# Designing a minibinder against a bacterial tetratricopeptide repeat protein

The target is a bacterial tetratricopeptide repeat protein, or possibly one domain of it. Its site spans several helices and a stretch near the C-terminus, mixing hydrophobic and charged side chains.

Target sequence: MTAQLSDALHARISDLSEAGNELADDGDLAGAERTWLGAVPLLPEPAVQWEAYTWLWASIGDVRYDQDDFAGAADAFFNALNGAGGIENPFVHFMLGKALLRTDRRPRAIDELLRAYLLDDELFEIDDEGEELLQAMRDFGVRDI

Starting binder: MKKNKSESSEEEEEEELIELIIILLEKNGDYKSLKRALIILKHYEETGRFKDKAFLKKLISVIEKRLRNFDDDDDD

This is the structural model for those sequences.
Amino acid sequence: MTAQLSDALHARISDLSEAGNELADDGDLAGAERTWLGAVPLLPEPAVQWEAYTWLWASIGDVRYDQDDFAGAADAFFNALNGAGGIENPFVHFMLGKALLRTDRRPRAIDELLRAYLLDDELFEIDDEGEELLQAMRDFGVRDI
Amino acid sequence: MKKNKSESSEEEEEEELIELIIILLEKNGDYKSLKRALIILKHYEETGRFKDKAFLKKLISVIEKRLRNFDDDDDD
Repeated sequence: MTAQLSDALHARISDLSEAGNELADDGDLAGAERTWLGAVPLLPEPAVQWEAYTWLWASIGDVRYDQDDFAGAADAFFNALNGAGGIENPFVHFMLGKALLRTDRRPRAIDELLRAYLLDDELFEIDDEGEELLQAMRDFGVRDI
Repeated sequence: MKKNKSESSEEEEEEELIELIIILLEKNGDYKSLKRALIILKHYEETGRFKDKAFLKKLISVIEKRLRNFDDDDDD
């Protein structure tokens, strides 16, 4: 049985998430990040039990990545992994792997990319960097990929 | 002393991978998912980056058996 946020709190978190999305769409990545960071403390403790924790940290990681803050992106995606549903989320593993490659943490990056590949190999076809990531995995020694 | 994900993460990553593989096996993962799992487990076998090597060989063996069953019963 999964715990659920109250309707009011869920609506408030969803509104903040959408406000952050709109700021990011308008190119205000720092504003988007601040908005999502402001939403995280609204989650009742322990915050990691909520799927919203996963969504928010994945969103924060994504805009940090787009701003070339790859270490900060990795930190955000590590948080997302700890949230409800995070470990089973191929997108979180995929983006964490990408961020780690950009910070020269290749063995861990390949581990995360392998988990993304296990869960959803289509991400490597859809993402513009996907073939480069597969090649990085092959260069690291992954066979038959 | 706080656990650094980089310092202790290999043990946590190994347990994470095991969890994902077991879930796949319990849900009778499809042929493609099992092939991807085999690719990953063999990578760890070849590189030696899996501490419980006996368990790794067992996982590989279980997945190989499941894949053979797909080859045998595709027309069930």

The binder has 76 residues and meets the site with two helices and nearby loops. All structures and binding effects here are computed, so they are presumably reasonable guesses, but none has been measured. Each design mutates the best binder so far, called the parent, and is compared with it.

## The first helix and the loop before it

What happens when Lys5 goes to Arg and Leu20 to Lys? Lys5, in the N-terminal loop, grazes target Phe78, Asn82 and Arg108, while Leu20, in the first helix, rests against target Arg115. The modelled interface deteriorates sharply, and the starting binder remains the parent.

The binder shifts, with Arg5 hydrogen-bonding to target Asn79, Lys20 lying against target Leu119, and binder Ile21 losing target Leu118. A positive charge may be unwelcome beside Arg115, though neither mutation is tested alone.

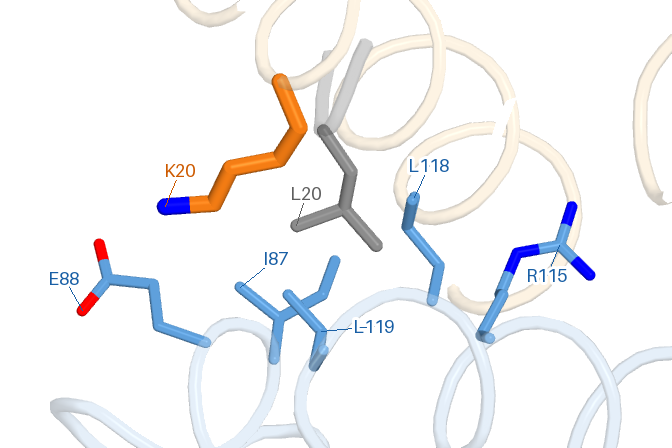
Leu20 to Lys near target Ile87, Glu88, Arg115, Leu118 and Leu119, with the old side chain gray, the new one orange and target residues blue. In every panel, a dashed line is a polar contact in that particular model; the text counts only contacts that most of the models share.

How does Glu13 to Leu fare? This first-helix glutamate lies against target Arg108 and forms a salt bridge with it, but also sits near the negative charge of target Asp111. The mutation is predicted to strengthen binding, and this design becomes the parent.

Leu13 keeps the Arg108 contact and a backbone hydrogen bond to target Arg115, while the binder's N-terminal loop settles closer to the target. Leucine can cover the nonpolar stem of an arginine without repelling Asp111, which probably outweighs the lost salt bridge.

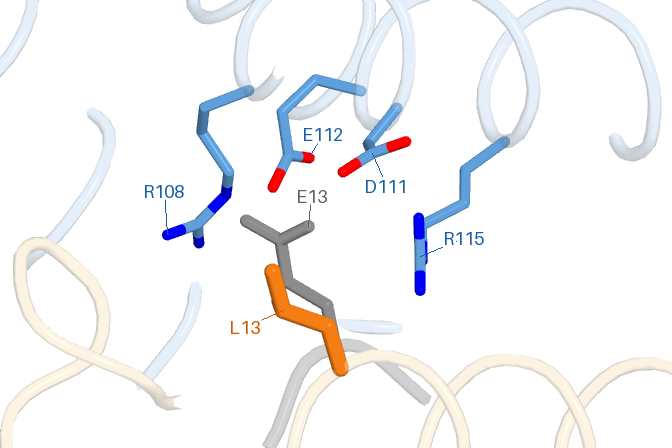
Glu13 to Leu, with target Arg108, Asp111, Glu112 and Arg115.

## Across the two helices

What follows from Glu19 to Tyr together with His43 to Phe? Glu19, in the first helix, has no lasting partner, and His43, in the second, touches target Leu114 and Val142. The modelled interface improves, and both mutations pass into the new parent.

Tyr19 lies against target Ile87 and Glu88, hydrogen-bonding to the latter. Phe43 keeps the histidine's partners and adds target Phe140 and Gly141. A nonpolar ring plausibly suits this hydrophobic patch better, but the pair alone cannot show which mutation matters more.

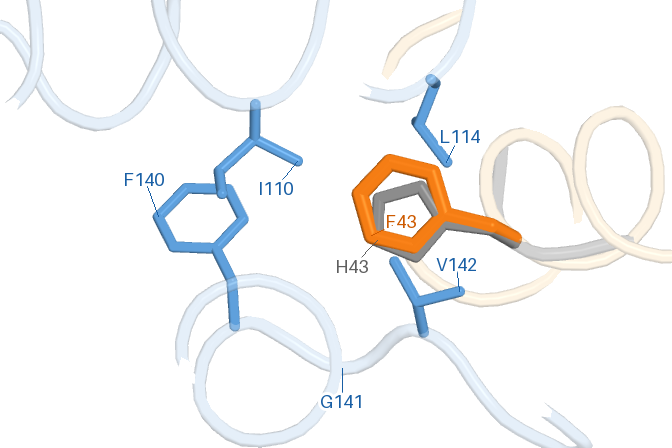
His43 to Phe, with target Ile110, Leu114, Phe140, Gly141 and Val142.

Does Arg36 to Lys make a difference? From the second helix, Arg36 leans on target Tyr117 and Leu118, hydrogen-bonds to their backbone and forms a salt bridge with target Asp121. Predicted binding is about the same, so the parent stays.

Lys36 reproduces all these interactions, suggesting that either long, positive side chain can serve.

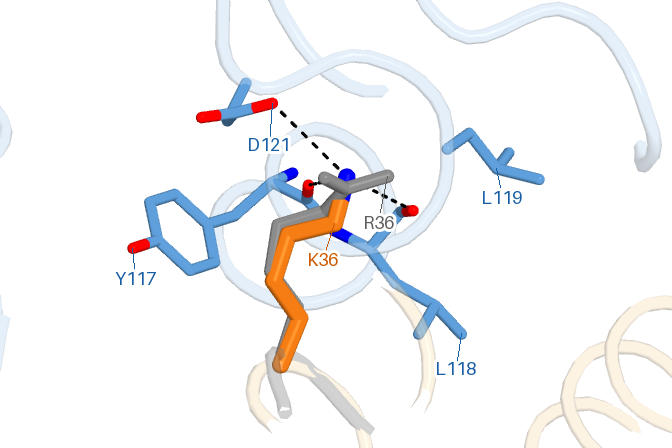
Arg36 to Lys, with target Tyr117, Leu118, Leu119 and Asp121.

What comes of pairing Lys5 to Leu with Phe43 to Met? In this parent, Lys5 touches target Phe78 and Asn82, with a backbone hydrogen bond to target Arg108, while Phe43 covers the patch from Leu114 to Val142. The pair is predicted to weaken binding and is dropped.

Leu5 keeps the lysine's contacts and adds target Leu81. Met43 holds target Gly141 and Val142 but loses Leu114 and Phe140, and binder Tyr44 loses a hydrogen bond to target Arg115. The slimmer methionine is the likelier cause, since it covers less of the patch.

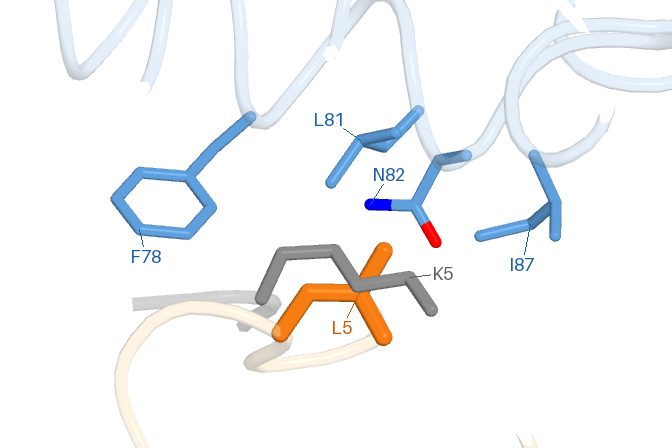
Lys5 to Leu, with target Phe78, Leu81, Asn82 and Ile87.

And if Glu16 to Met accompanies Phe43 to Met? Glu16, in the first helix, touches target Ile87 and forms a salt bridge with target Arg115, though it sits near the like-charged Glu112. Phe43 starts on its hydrophobic patch. The modelled interface deteriorates, leaving the parent in place.

Met16 touches Ile87 and Arg115 without a salt bridge, and Met43 retains only target Val142. Both designs with Met43 do worse, which points toward the missing ring, although the lost charge pair may contribute here.

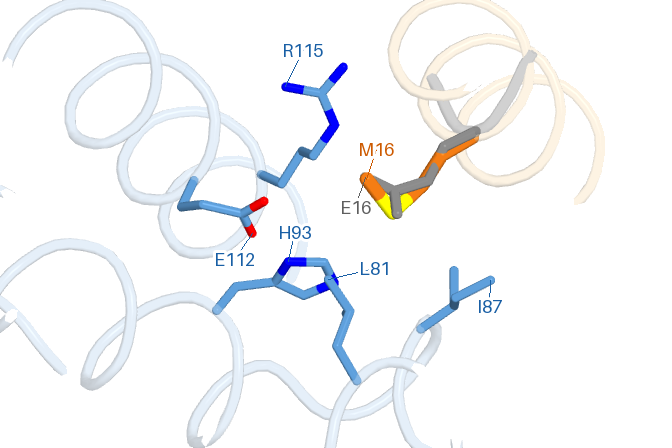
Glu16 to Met, with target Leu81, Ile87, His93, Glu112 and Arg115.

## The rim and the terminal loops

What does Lys32 to His do? Lys32 sits in the second helix with no persistent target contact. The modelled interface is essentially unchanged, and the parent is kept. His32 finds no partner either, which probably explains the indifference.

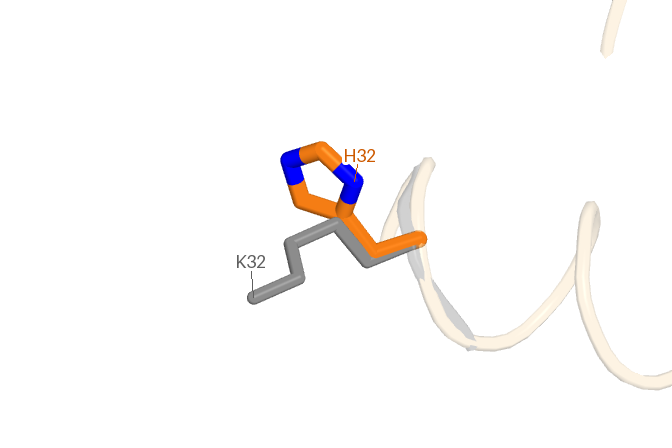
Lys32 to His, with no target residue close enough to be drawn.

How about reversing a charge with Lys5 to Glu? The lysine touches target Phe78 and Asn82 and bonds through its backbone to Arg108. Predicted binding holds level, and the parent stands. Glu5 loses all these contacts, so they seem to contribute little.

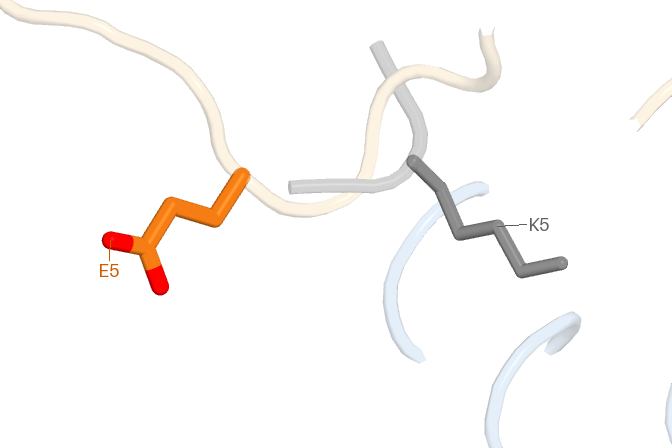
Lys5 to Glu, with the old binder laid onto the new pose and no target residue near enough to be drawn.

What is the effect of Ser8 to Met? This loop serine only brushes target Arg108. The modelled interface neither improves nor deteriorates, so the mutation is not kept. Met8 also just brushes Arg108, its extra length apparently finding nothing to fill.

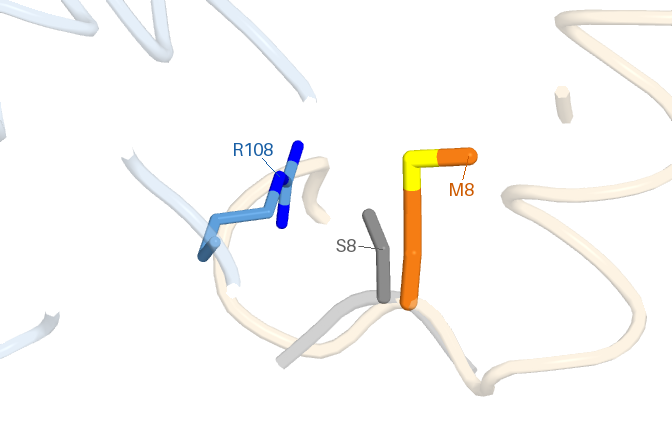
Ser8 to Met, with target Arg108.

What happens when Lys5 to Leu is combined with Asp76 to Leu? Lys5 lies by target Phe78, Asn82 and Arg108, while Asp76, the binder's last residue, has no regular partner. Predicted binding is much as before, and the parent remains.

Leu5 touches target Leu81 and Asn82 and keeps the backbone bond, while Leu76 stays free. Leucine being tolerated at position 5 adds to the suspicion that Met43 caused the earlier decline.

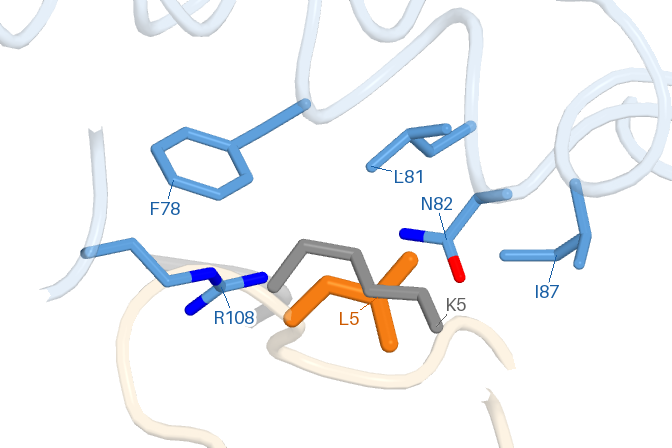
Lys5 to Leu, with target Phe78, Leu81, Asn82, Ile87 and Arg108.

## The aromatic residues of the second helix

How does the design respond to Tyr44 to Val? Tyr44 lies against target Leu114 and hydrogen-bonds to target Asp111 and Arg115. The mutation is predicted to weaken binding greatly and is discarded.

Val44 makes no lasting contact. The first helix also rearranges, gaining contacts with target Asp111, Leu114 and Leu118, while binder Glu16 and Tyr19 lose target Ile87. Tyrosine probably fits because its ring covers a hydrophobic residue while its hydroxyl reaches charged neighbours. Valine is too short for the first job and has no hydroxyl for the second.

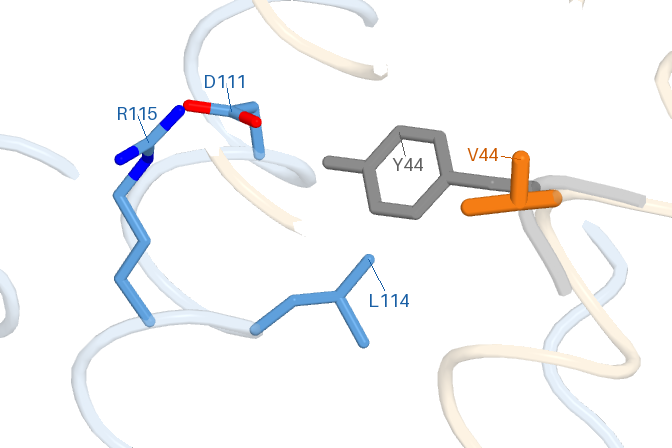
Tyr44 to Val, with target Asp111, Leu114 and Arg115.

What does a hydroxyl change in Phe43 to Tyr? The phenylalanine contacts target Leu114, Phe140, Gly141 and Val142. The modelled interface is comparable, and the parent keeps Phe43.

Tyr43 touches the same residues. Taken with the histidine and methionine designs, this suggests that the patch prefers a six-membered aromatic ring and tolerates a hydroxyl on it.

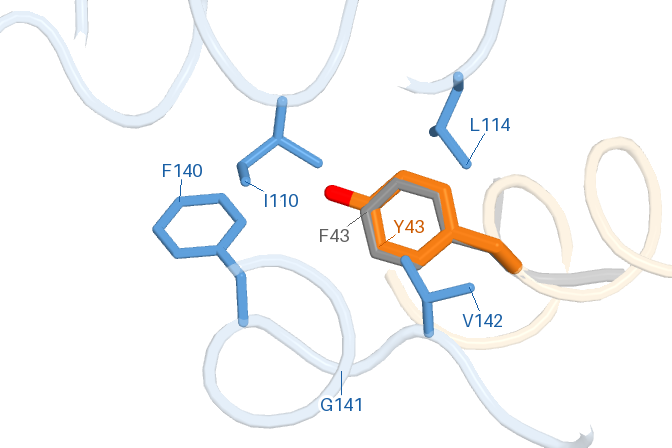
Phe43 to Tyr, with target Ile110, Leu114, Phe140, Gly141 and Val142.

## Around the edges of the site

What results from Ser6 to Gly with Leu24 to Gln? Ser6, in the loop, rests on target Phe78, and Leu24, in the first helix, skims target Leu118. Predicted binding hardly moves, and neither mutation is adopted.

Gly6 only grazes Phe78 and Arg108, while Gln24 settles against target Leu118 and Leu119. Binder Glu16 and Leu20 lose target Ile87. These changes may offset one another or simply matter little.

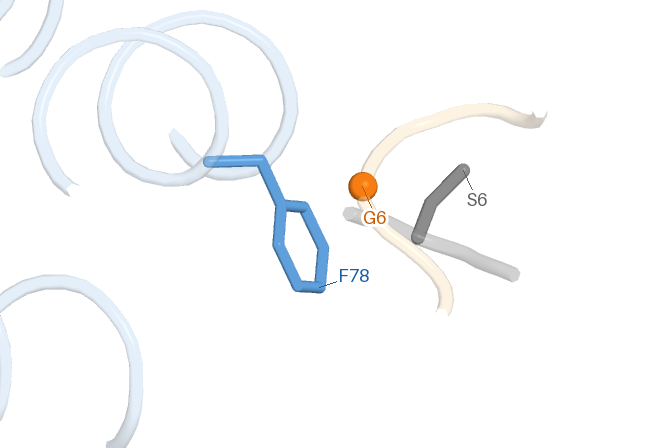
Ser6 to Gly, with target Phe78.

What about Ser6 to Thr with Tyr19 to Gly? Ser6 touches target Phe78, while Tyr19 meets target Ile87 and hydrogen-bonds to Glu88. The modelled interface comes out about even, so the parent stays.

Thr6 makes only slight contact with Phe78, and Gly19 has no partner. Since the whole tyrosine side chain can go without evident cost, the earlier paired gain probably owes more to Phe43.

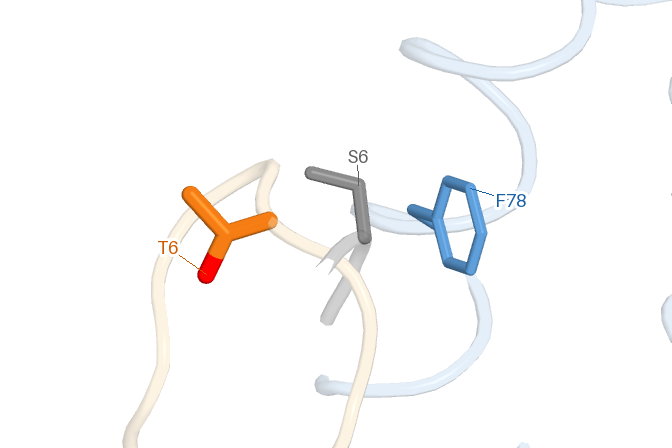
Ser6 to Thr, with target Phe78.

How does Glu46 to Phe turn out? Glu46, in the second helix, forms a salt bridge with target Arg143. No real change in binding is predicted, and the parent is retained.

Phe46 lies against the same arginine. Either the ring substitutes for the charge pair or this position contributes little.

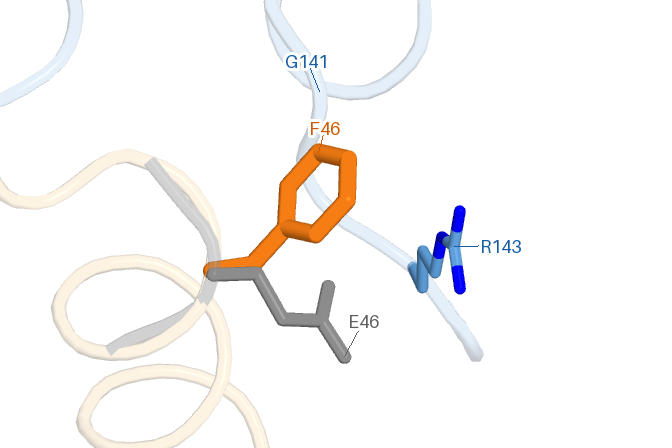
Glu46 to Phe, with target Gly141 and Arg143.

Do Lys2 to Ile and Lys3 to Leu have an effect? Neither N-terminal lysine holds on to the target. The modelled interface is much the same, and both mutations are left behind.

Ile2 remains free, Leu3 brushes target Asn82, and binder Ser6 gains a backbone hydrogen bond to target Arg105. Hydrophobic side chains seem to offer little without a surface to bury them against.

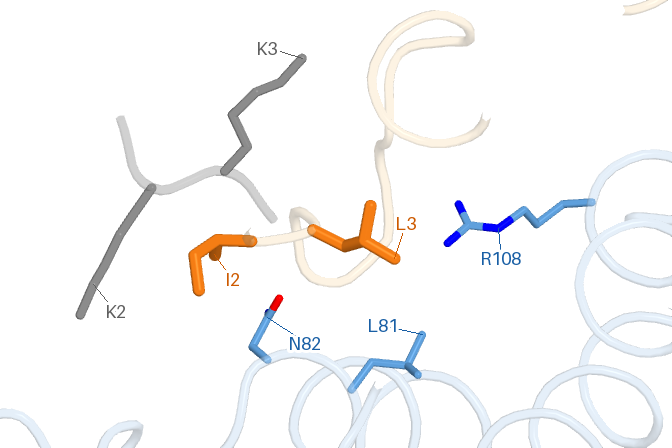
Lys3 to Leu and Lys2 to Ile, with target Leu81, Asn82 and Arg108 and the old binder laid onto the new pose.

What happens with Lys5 to His and Glu46 to Val? Lys5 contacts target Phe78, Asn82 and Arg108, and Glu46 pairs with target Arg143. Predicted binding stays roughly level, as the parent remains in place.

His5 just reaches Asn82, and Val46 has no stable partner. With no ring to replace it this time, the Arg143 salt bridge looks dispensable.

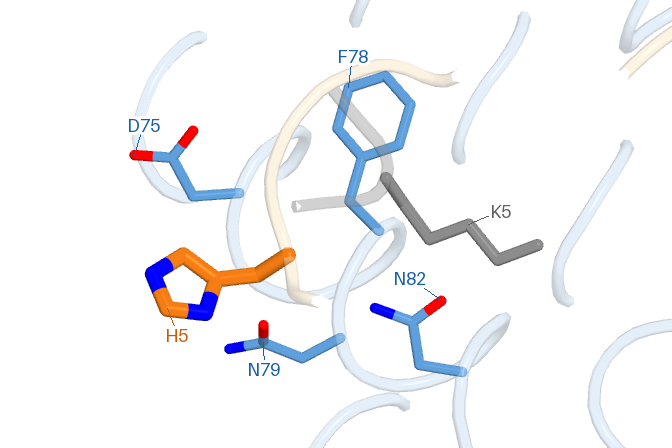
Lys5 to His, with target Asp75, Phe78, Asn79 and Asn82 and the old binder laid onto the new pose.

## What this target wants from a binder

The best design carries Glu13 to Leu, Glu19 to Tyr and His43 to Phe. Its interface is modelled with confidence, and it is predicted to bind far more strongly than the starting binder.

Final binder: MKKNKSESSEEELEEELIYLIIILLEKNGDYKSLKRALIILKFYEETGRFKDKAFLKKLISVIEKRLRNFDDDDDD

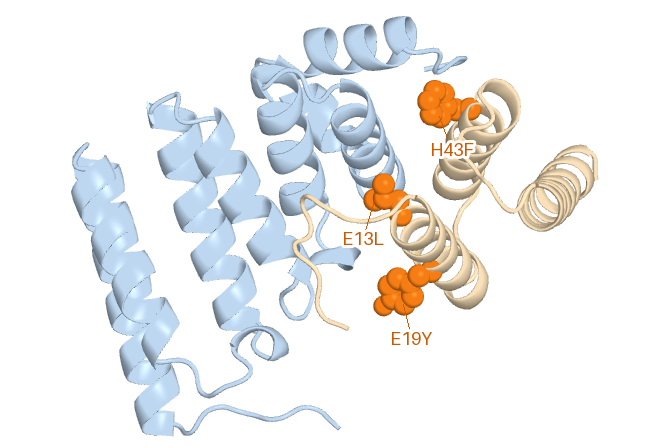
The whole final complex, with the target pale blue, the binder pale orange and the side chains that differ from the start as orange spheres.

The predictions favor neighbouring aromatic residues on the binder's second helix. Position 44 does best with tyrosine, which covers target Leu114 and hydrogen-bonds to Asp111 and Arg115. Position 43 suits phenylalanine or tyrosine, spanning target Leu114, Phe140, Gly141 and Val142. On the first helix, leucine is preferred to glutamate at position 13, beside target Arg108 and Asp111.

Arginine and lysine serve equally at position 36, by target Asp121. Binder Leu20 and Glu16, both against target Arg115, seem worth keeping, though each is changed only alongside another mutation. Binder Ile21, Ile39 and Ile40 also line the interface but are untested.

The predictions argue against shrinking Tyr44 to valine and, less directly, against methionine at 43 or lysine at 20. The binder's terminal loops and positions 19, 24, 32 and 46 appear forgiving, and adding contacts there brings no clear predicted gain.